The target is the phage terminase large subunit from Hyphomicrobiales.

Target sequence: MRCRAWDFAATQPKPGKQPDWTVGLRMAKVGGIFYVEDVRRDRWSPGDVEKNLKNTASQDGLDVRIRMPEDPGAAGKSDTATKIKLLAGYDVQAIRPTGEKTVRAKPASAQAEAGNVKLVRGPWNETFLDEICAFPNAQHDDQVDAFADALNELALGSTFIL

Starting binder sequence: DDDVLRLAAFVRDFNDDDKDASFRVIPFFMDDDPDSFYLIVQNVKDVKAAERELKRLLPLLGFDADFSANEDNGSLRVRIRRR

In silico complex, binder last:
Amino acid sequence: MRCRAWDFAATQPKPGKQPDWTVGLRMAKVGGIFYVEDVRRDRWSPGDVEKNLKNTASQDGLDVRIRMPEDPGAAGKSDTATKIKLLAGYDVQAIRPTGEKTVRAKPASAQAEAGNVKLVRGPWNETFLDEICAFPNAQHDDQVDAFADALNELALGSTFIL
Amino acid sequence: DDDVLRLAAFVRDFNDDDKDASFRVIPFFMDDDPDSFYLIVQNVKDVKAAERELKRLLPLLGFDADFSANEDNGSLRVRIRRR
């Protein structure tokens, strides 16, 4: 089982400022082990988010589930509908974040603490781990959110209940 | 693997139990190398003291290590390799 969990920049950048971070974390579950395979992270404009979402889906292939947050309100629902339409033919679903970030991260923390999480070697590894080190008091927690969402998706039977 | 879990248990003595932490002591293993892993330690009471103690201890246990310490957030990321 494999999925890519996205955490999008929630707002358009203000004039003269960079966009917030967008993250896409791909994970595989094999025999009770969770593999963090790839983390894509950049300050894309809203249009570049859509281009990279489509390109990443094509590179990942049809067997990778795609999960993304839905922001509340009409604009959030419209943005989500656009992304789902863009990804026609893929297993794409929007999820609504619920609960506190530390609670949502507990299943991922438990599996990692048990030694059930492996990293695929890549240039993203140490930046990802630095955010883990600083959570929940970091300036940014977008990679931890994506990590937690990906693990919660793949651990369906246990995480779904709790 | 038993050695890694014992190391993780020992390292928990460096945590500041009064602080909220979701990832207190986490081993992250590498997919391509069973003898290499990262050890992540949050909420360390005295990061410099913890680093010094681990630099002394890890070679005795047969590990080489590279350290990245952040005193501002009280965290330690250790890249560990079995000799």

All structures and binding outcomes here are computational predictions, and none has been measured.

## Mutant 1: S36E + Q42K

Both edits lie in the binder's second strand. S36 has no steady partner, while Q42 rests against target C133 and hydrogen-bonds to the backbone of I132, C133 and F135. Predicted affinity increases, and this mutant becomes the parent, the design on which further edits are made.

E36 forms a salt bridge with target R121. K42 keeps the bonds to I132 and F135 and lies against I132 and C133. The new charge pair is a plausible source of the gain, but neither edit is tested alone.

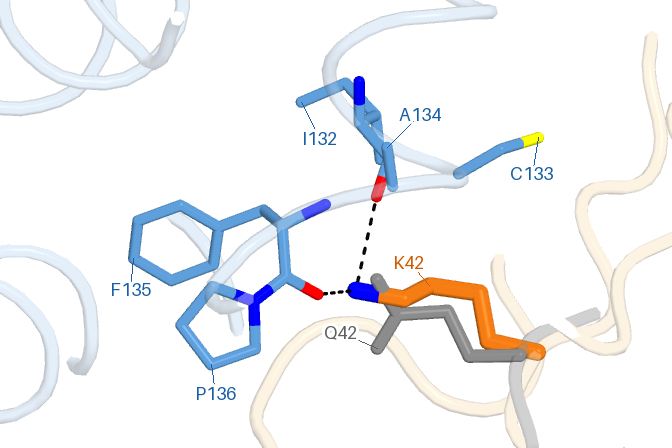
Q42K beside target I132, C133 and F135, with the old side chain gray, the new one orange and target residues blue. Dashes in these pictures mark polar contacts in a single prediction; the description keeps to bonds found in a majority of the models.

## Mutant 2: L5M + D33P

L5, in the binder's first helix, grazes target E113, A114 and G115, and the loop residue D33 just reaches target R121. Predicted binding is greatly reduced, so the parent stays.

M5 settles against target A114, but binder D32 loses its salt bridge to R121, and binder F29 its backbone hydrogen bond to V117. Proline restricts the backbone and may distort this loop, although M5 could share the responsibility.

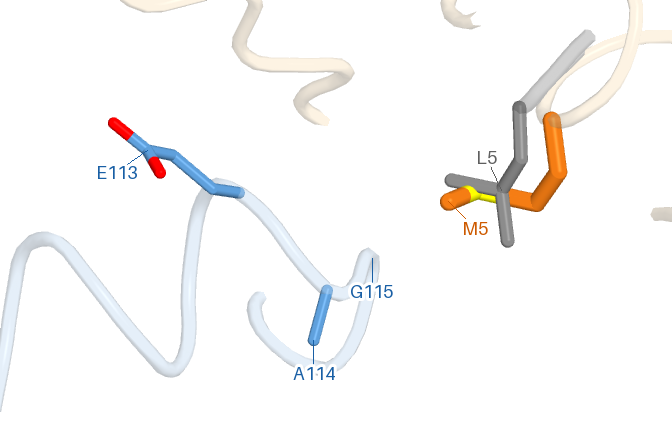
L5M near target E113, A114 and G115.

## Mutant 3: I26L + I40V

I26, in the binder's first strand, contacts target A112 and E113, while I40, in the second, contacts L129 and C133. Predicted binding is essentially unchanged, and the edits are dropped.

Both replacements keep the same partners, suggesting that these sites tolerate modest changes in aliphatic shape.

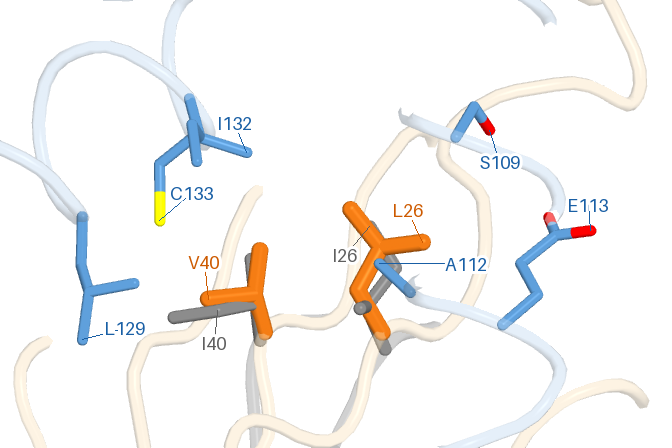
I26L and I40V with target A112, E113, L129 and C133.

## Mutant 4: R24K

The binder's loop residue R24 only brushes target E113. The predicted effect is neutral, and arginine is retained.

K24 makes a backbone hydrogen bond to E113, and binder F23 gains contact with target A105 and V144. Conserving the positive charge may matter more than these small adjustments.

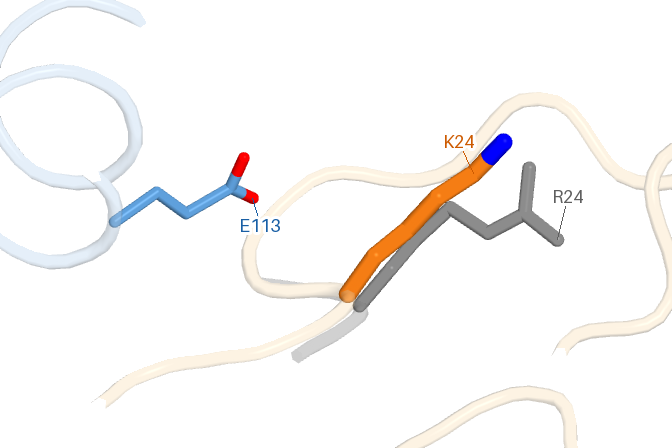
R24K beside target E113.

## Mutant 5: M30E + Y38F + R79Y

Binder M30, in a loop, lies against target L119 and R121. Y38 hydrogen-bonds to target E126 and covers E126 and L129, while R79, in the fourth strand, sits near the like-charged R121. Predicted affinity is far lower, and the parent stands.

The mutant cannot be placed reliably on the target, so its contacts offer no explanation. A carboxylate beside the nonpolar L119 and removal of the tyrosine hydroxyl are both possible costs.

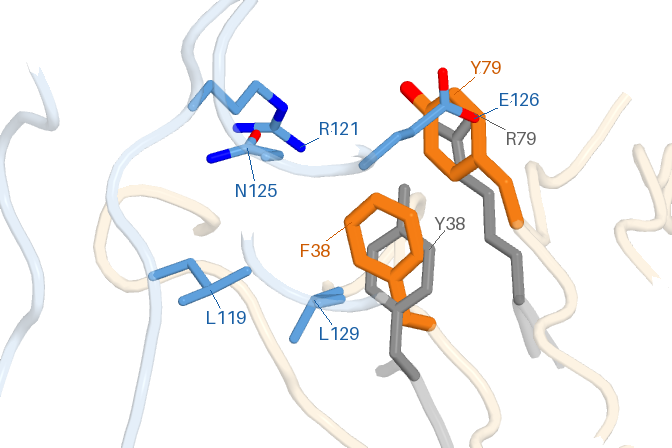
Y38F and R79Y with target L119, R121, E126 and L129.

## Mutant 6: L5I + Y38E

Binder L5 skims target E113 to G115, whereas Y38 engages both E126 and L129. The predicted effect is strongly negative, and neither edit is kept.

I5 has no steady contact. E38 still touches L129 but loses both the hydrogen bond and the packing with E126. Trading an aromatic donor for a negative charge near a target glutamate is the likelier cause, though it is not isolated.

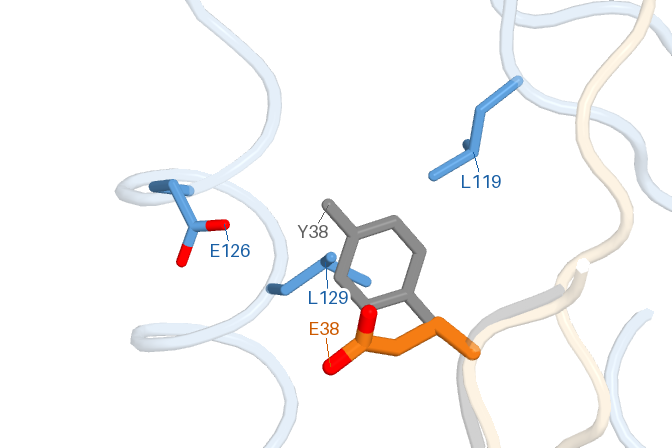
Y38E with target L119, E126 and L129.

## Mutant 7: V25T + F28I

In the binder's first strand, V25 scarcely meets target E113, while F28 spans a hydrophobic patch formed by A112, V117, L119, L129 and I132. Predicted affinity decreases, leaving the parent in place.

T25 remains peripheral, and I28 reaches only V117 and L119. The smaller, branched side chain probably cannot cover the patch as the ring does, although a cost from V25T is not excluded.

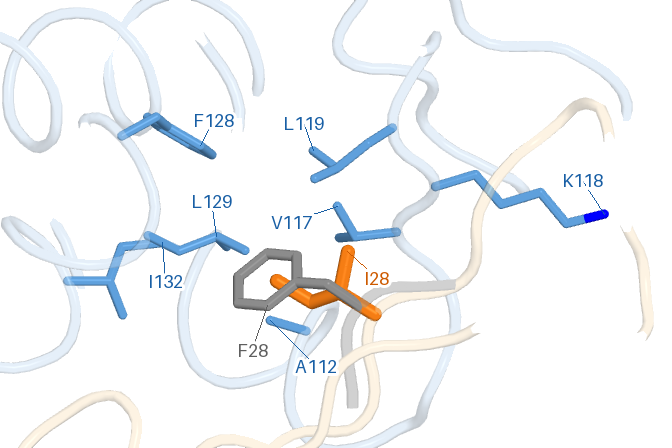
F28I among target A112, V117, L119, L129 and I132.

## Mutant 8: A8I + N15R + M30I

Binder A8, in the first helix, and N15, in a loop, have no lasting target contacts. M30 leans on target L119 and R121. Predicted binding is improved, and all three edits pass into the new parent.

I8 and R15 remain without partners, and I30 keeps R121. Elsewhere, binder F23 gains target A105 and V144, while F29 loses its backbone bond to target V117. A branched residue at position 30 may reseat the neighboring strand, but these mixed changes single out no edit.

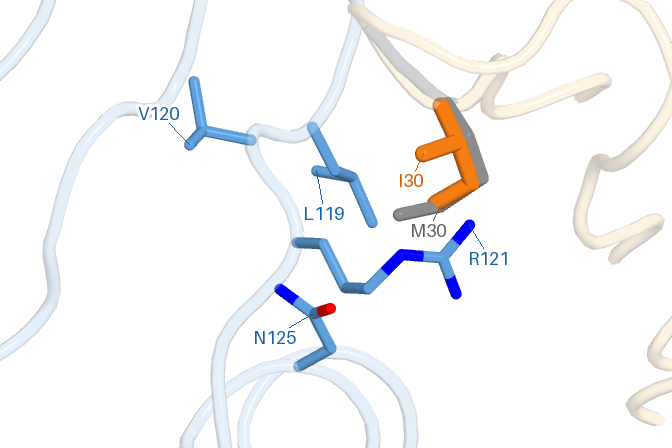
M30I beside target L119, V120, R121 and N125.

## Mutant 9: D31M

The binder's loop residue D31 rests on target Y35 and V120, and its backbone hydrogen-bonds to that of L119. Predicted affinity is about the same, so the edit is set aside.

M31 reproduces these contacts. The backbone bond needs no particular side chain, and extra hydrophobicity apparently adds little.

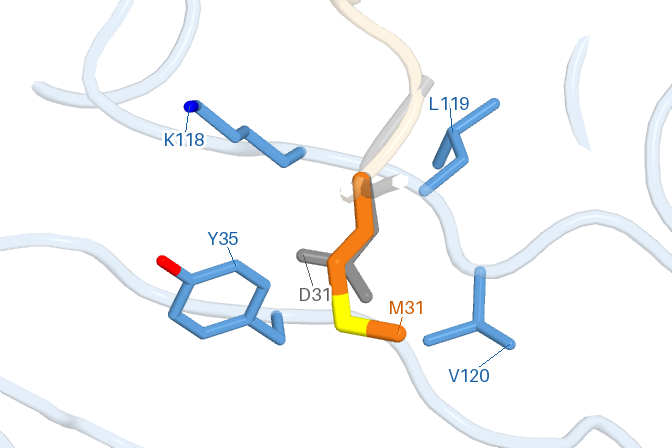
D31M with target Y35, K118, L119 and V120.

## Mutant 10: D20N

D20, in a binder loop, makes a backbone hydrogen bond to target K106. This edit leaves predicted binding effectively unchanged and is not adopted.

N20 has no steady contact, and binder F23 loses contacts with target A105, A108 and S109. New hydrogen bonds from binder R12 and R24, to target E113 and S109 respectively, may compensate.

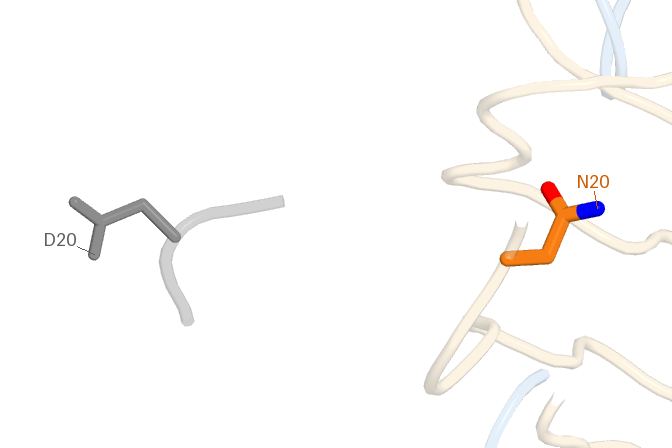
D20N, with the old binder overlaid on the new pose and no target residue near enough to draw.

## Mutant 11: F29V

F29, in the binder's first strand, lays its ring against target K118 and pairs its backbone with L119. Predicted affinity is lower, and phenylalanine stays.

V29 preserves the backbone bond but loses K118, and binder F23 again sheds contacts. Valine is probably too short to cover the lysine's aliphatic stem.

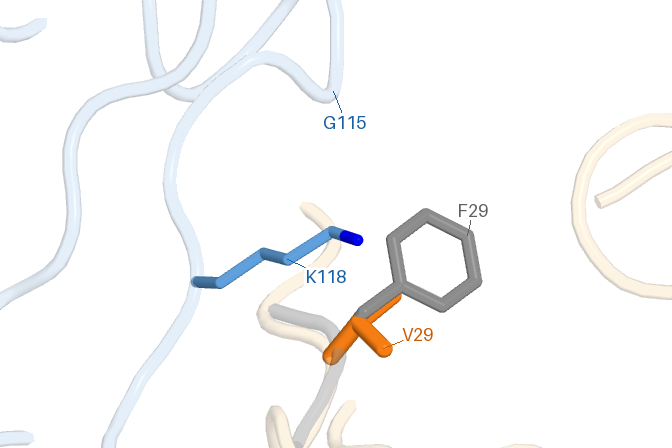
F29V near target G115 and K118.

## Mutant 12: D20E + Y38W + R77F

Binder D20 bonds to target K106, and Y38 to E126. R77, in the fourth strand, joins Y38 against target E126 and L129 and forms salt bridges with E126 and D130. Predicted affinity decreases sharply, and the mutant is discarded.

E20 merely grazes target P136. W38 contacts N125, E126 and L129 without the hydrogen bond, and F77 retains only L129. Aromatic bulk seems a poor substitute for polar partners at this acidic patch, though the individual costs are unresolved.

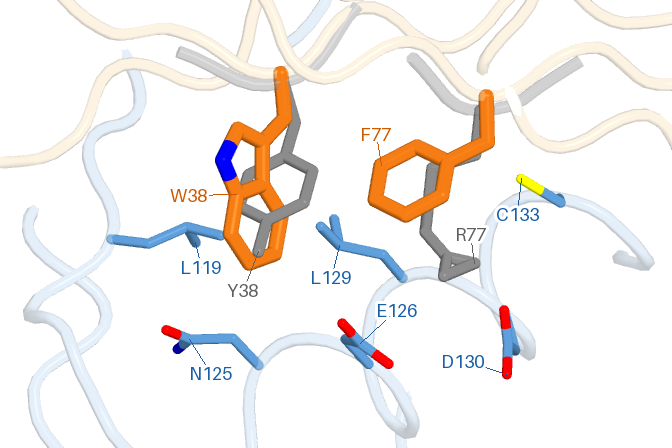
Y38W and R77F with target N125, E126, L129 and D130.

## Mutant 13: E36D + R79K

Binder E36 forms a salt bridge with target R121, and binder R79 holds a positive charge near that same arginine. The predicted effect is negative, so the parent is retained.

D36 keeps the bridge, and K79 lightly touches target E126. These local contacts do not explain the decline. Shorter side chains may shift the binder, since its F23 loses contacts with target A105, A108 and S109, but the same losses carry no evident penalty in mutant 10.

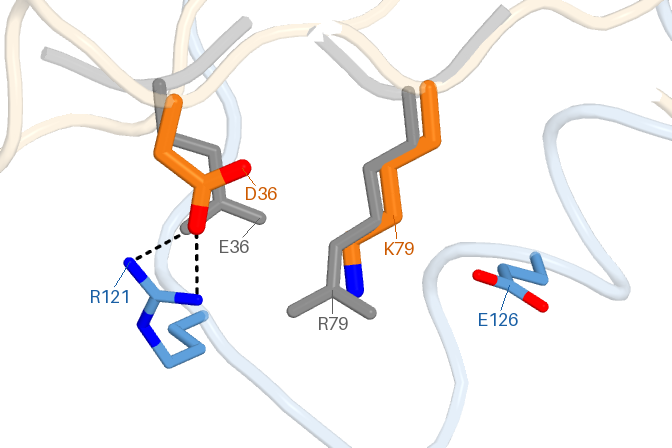
E36D and R79K with target R121 and E126.

## Mutant 14: D31N

In the parent, D31 still contacts target Y35 and V120 and pairs with the L119 backbone. Predicted affinity is higher, making this mutant the parent.

N31 gives up that packing, keeps the L119 bond and adds a hydrogen bond to the backbone of target R121. Binder D32 gains a hydrogen bond to Y35 and a salt bridge to K118, while binder D33 loses a bridge to R121. The amide can donate a hydrogen bond, unlike the aspartate or methionine side chain, which may favor this loop arrangement.

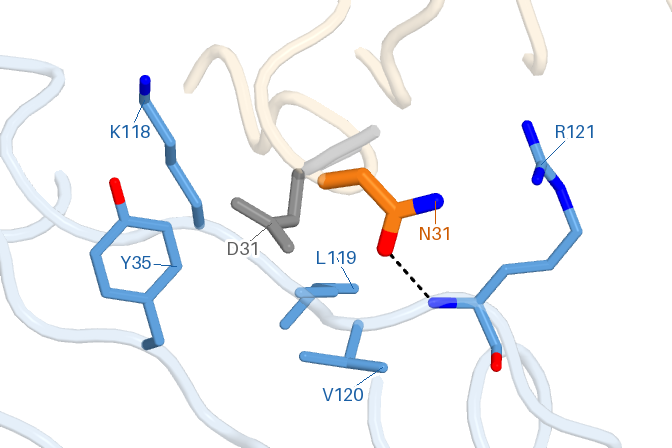
D31N among target Y35, K118, L119, V120 and R121.

## Mutant 15: N31M + D32E + N73M

Binder N31 bonds to the target backbone at L119 and R121, and D32 engages Y35 and K118. N73, in another binder loop, skims target C133 and A134. Predicted binding is reduced, and the edits are not kept.

M31 returns to Y35 and V120 without the R121 bond. E32 leaves Y35 and K118 for V120 and R121, and M73 contacts A134 and N137. Disrupting the loop's polar network probably outweighs the added packing.

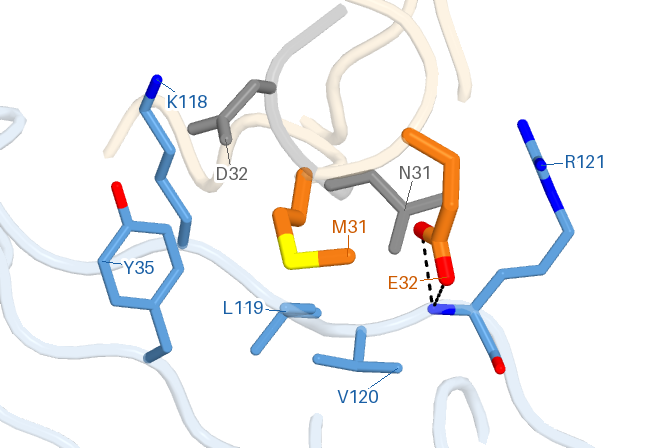
N31M and D32E with target Y35, K118, V120 and R121.

## The resulting design

The best design is mutant 14, which carries A8I + N15R + M30I + D31N + E36 in place of S36 + Q42K. Its predicted binding is greatly improved over the start.

Final binder sequence: DDDVLRLIAFVRDFRDDDKDASFRVIPFFINDDPDEFYLIVKNVKDVKAAERELKRLLPLLGFDADFSANEDNGSLRVRIRRR

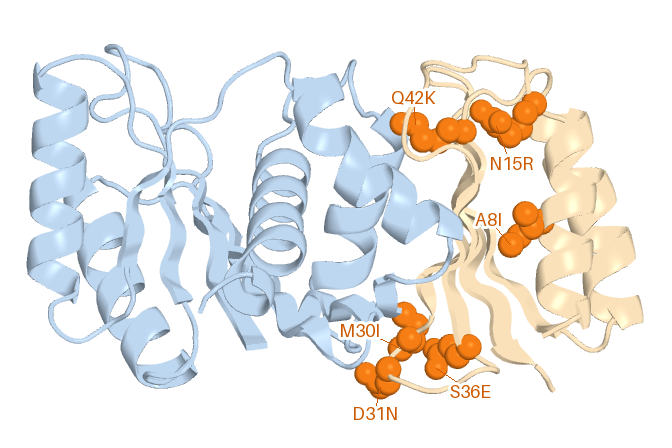
The final complex, with the target pale blue, the binder pale orange and side chains that differ from the start as orange spheres.

The predictions favor a hydrophobic center bordered by matched polar groups. Binder F28 covers target A112, V117, L119 and L129, and F29 lies along K118. Binder F23, never edited, nestles among target residues including I132, F135 and F147. Positions 26 and 40 accept the similar aliphatic residues tried.

Around this center, the models favor binder Y38 and R77 facing target E126 and D130, E36 facing R121, and K42 reaching the backbone of I132 and F135. The binder's backbone at positions 29 and 31 pairs with target L119, supported by an asparagine at 31 that bonds to R121 and an aspartate at 32 that meets Y35 and K118.

The predictions argue against shrinking F28 or F29, replacing Y38 or R77, shortening E36 and R79 together, or placing proline at 33. Except for F29, these cautions come from combined edits, so they apply less certainly to any single position.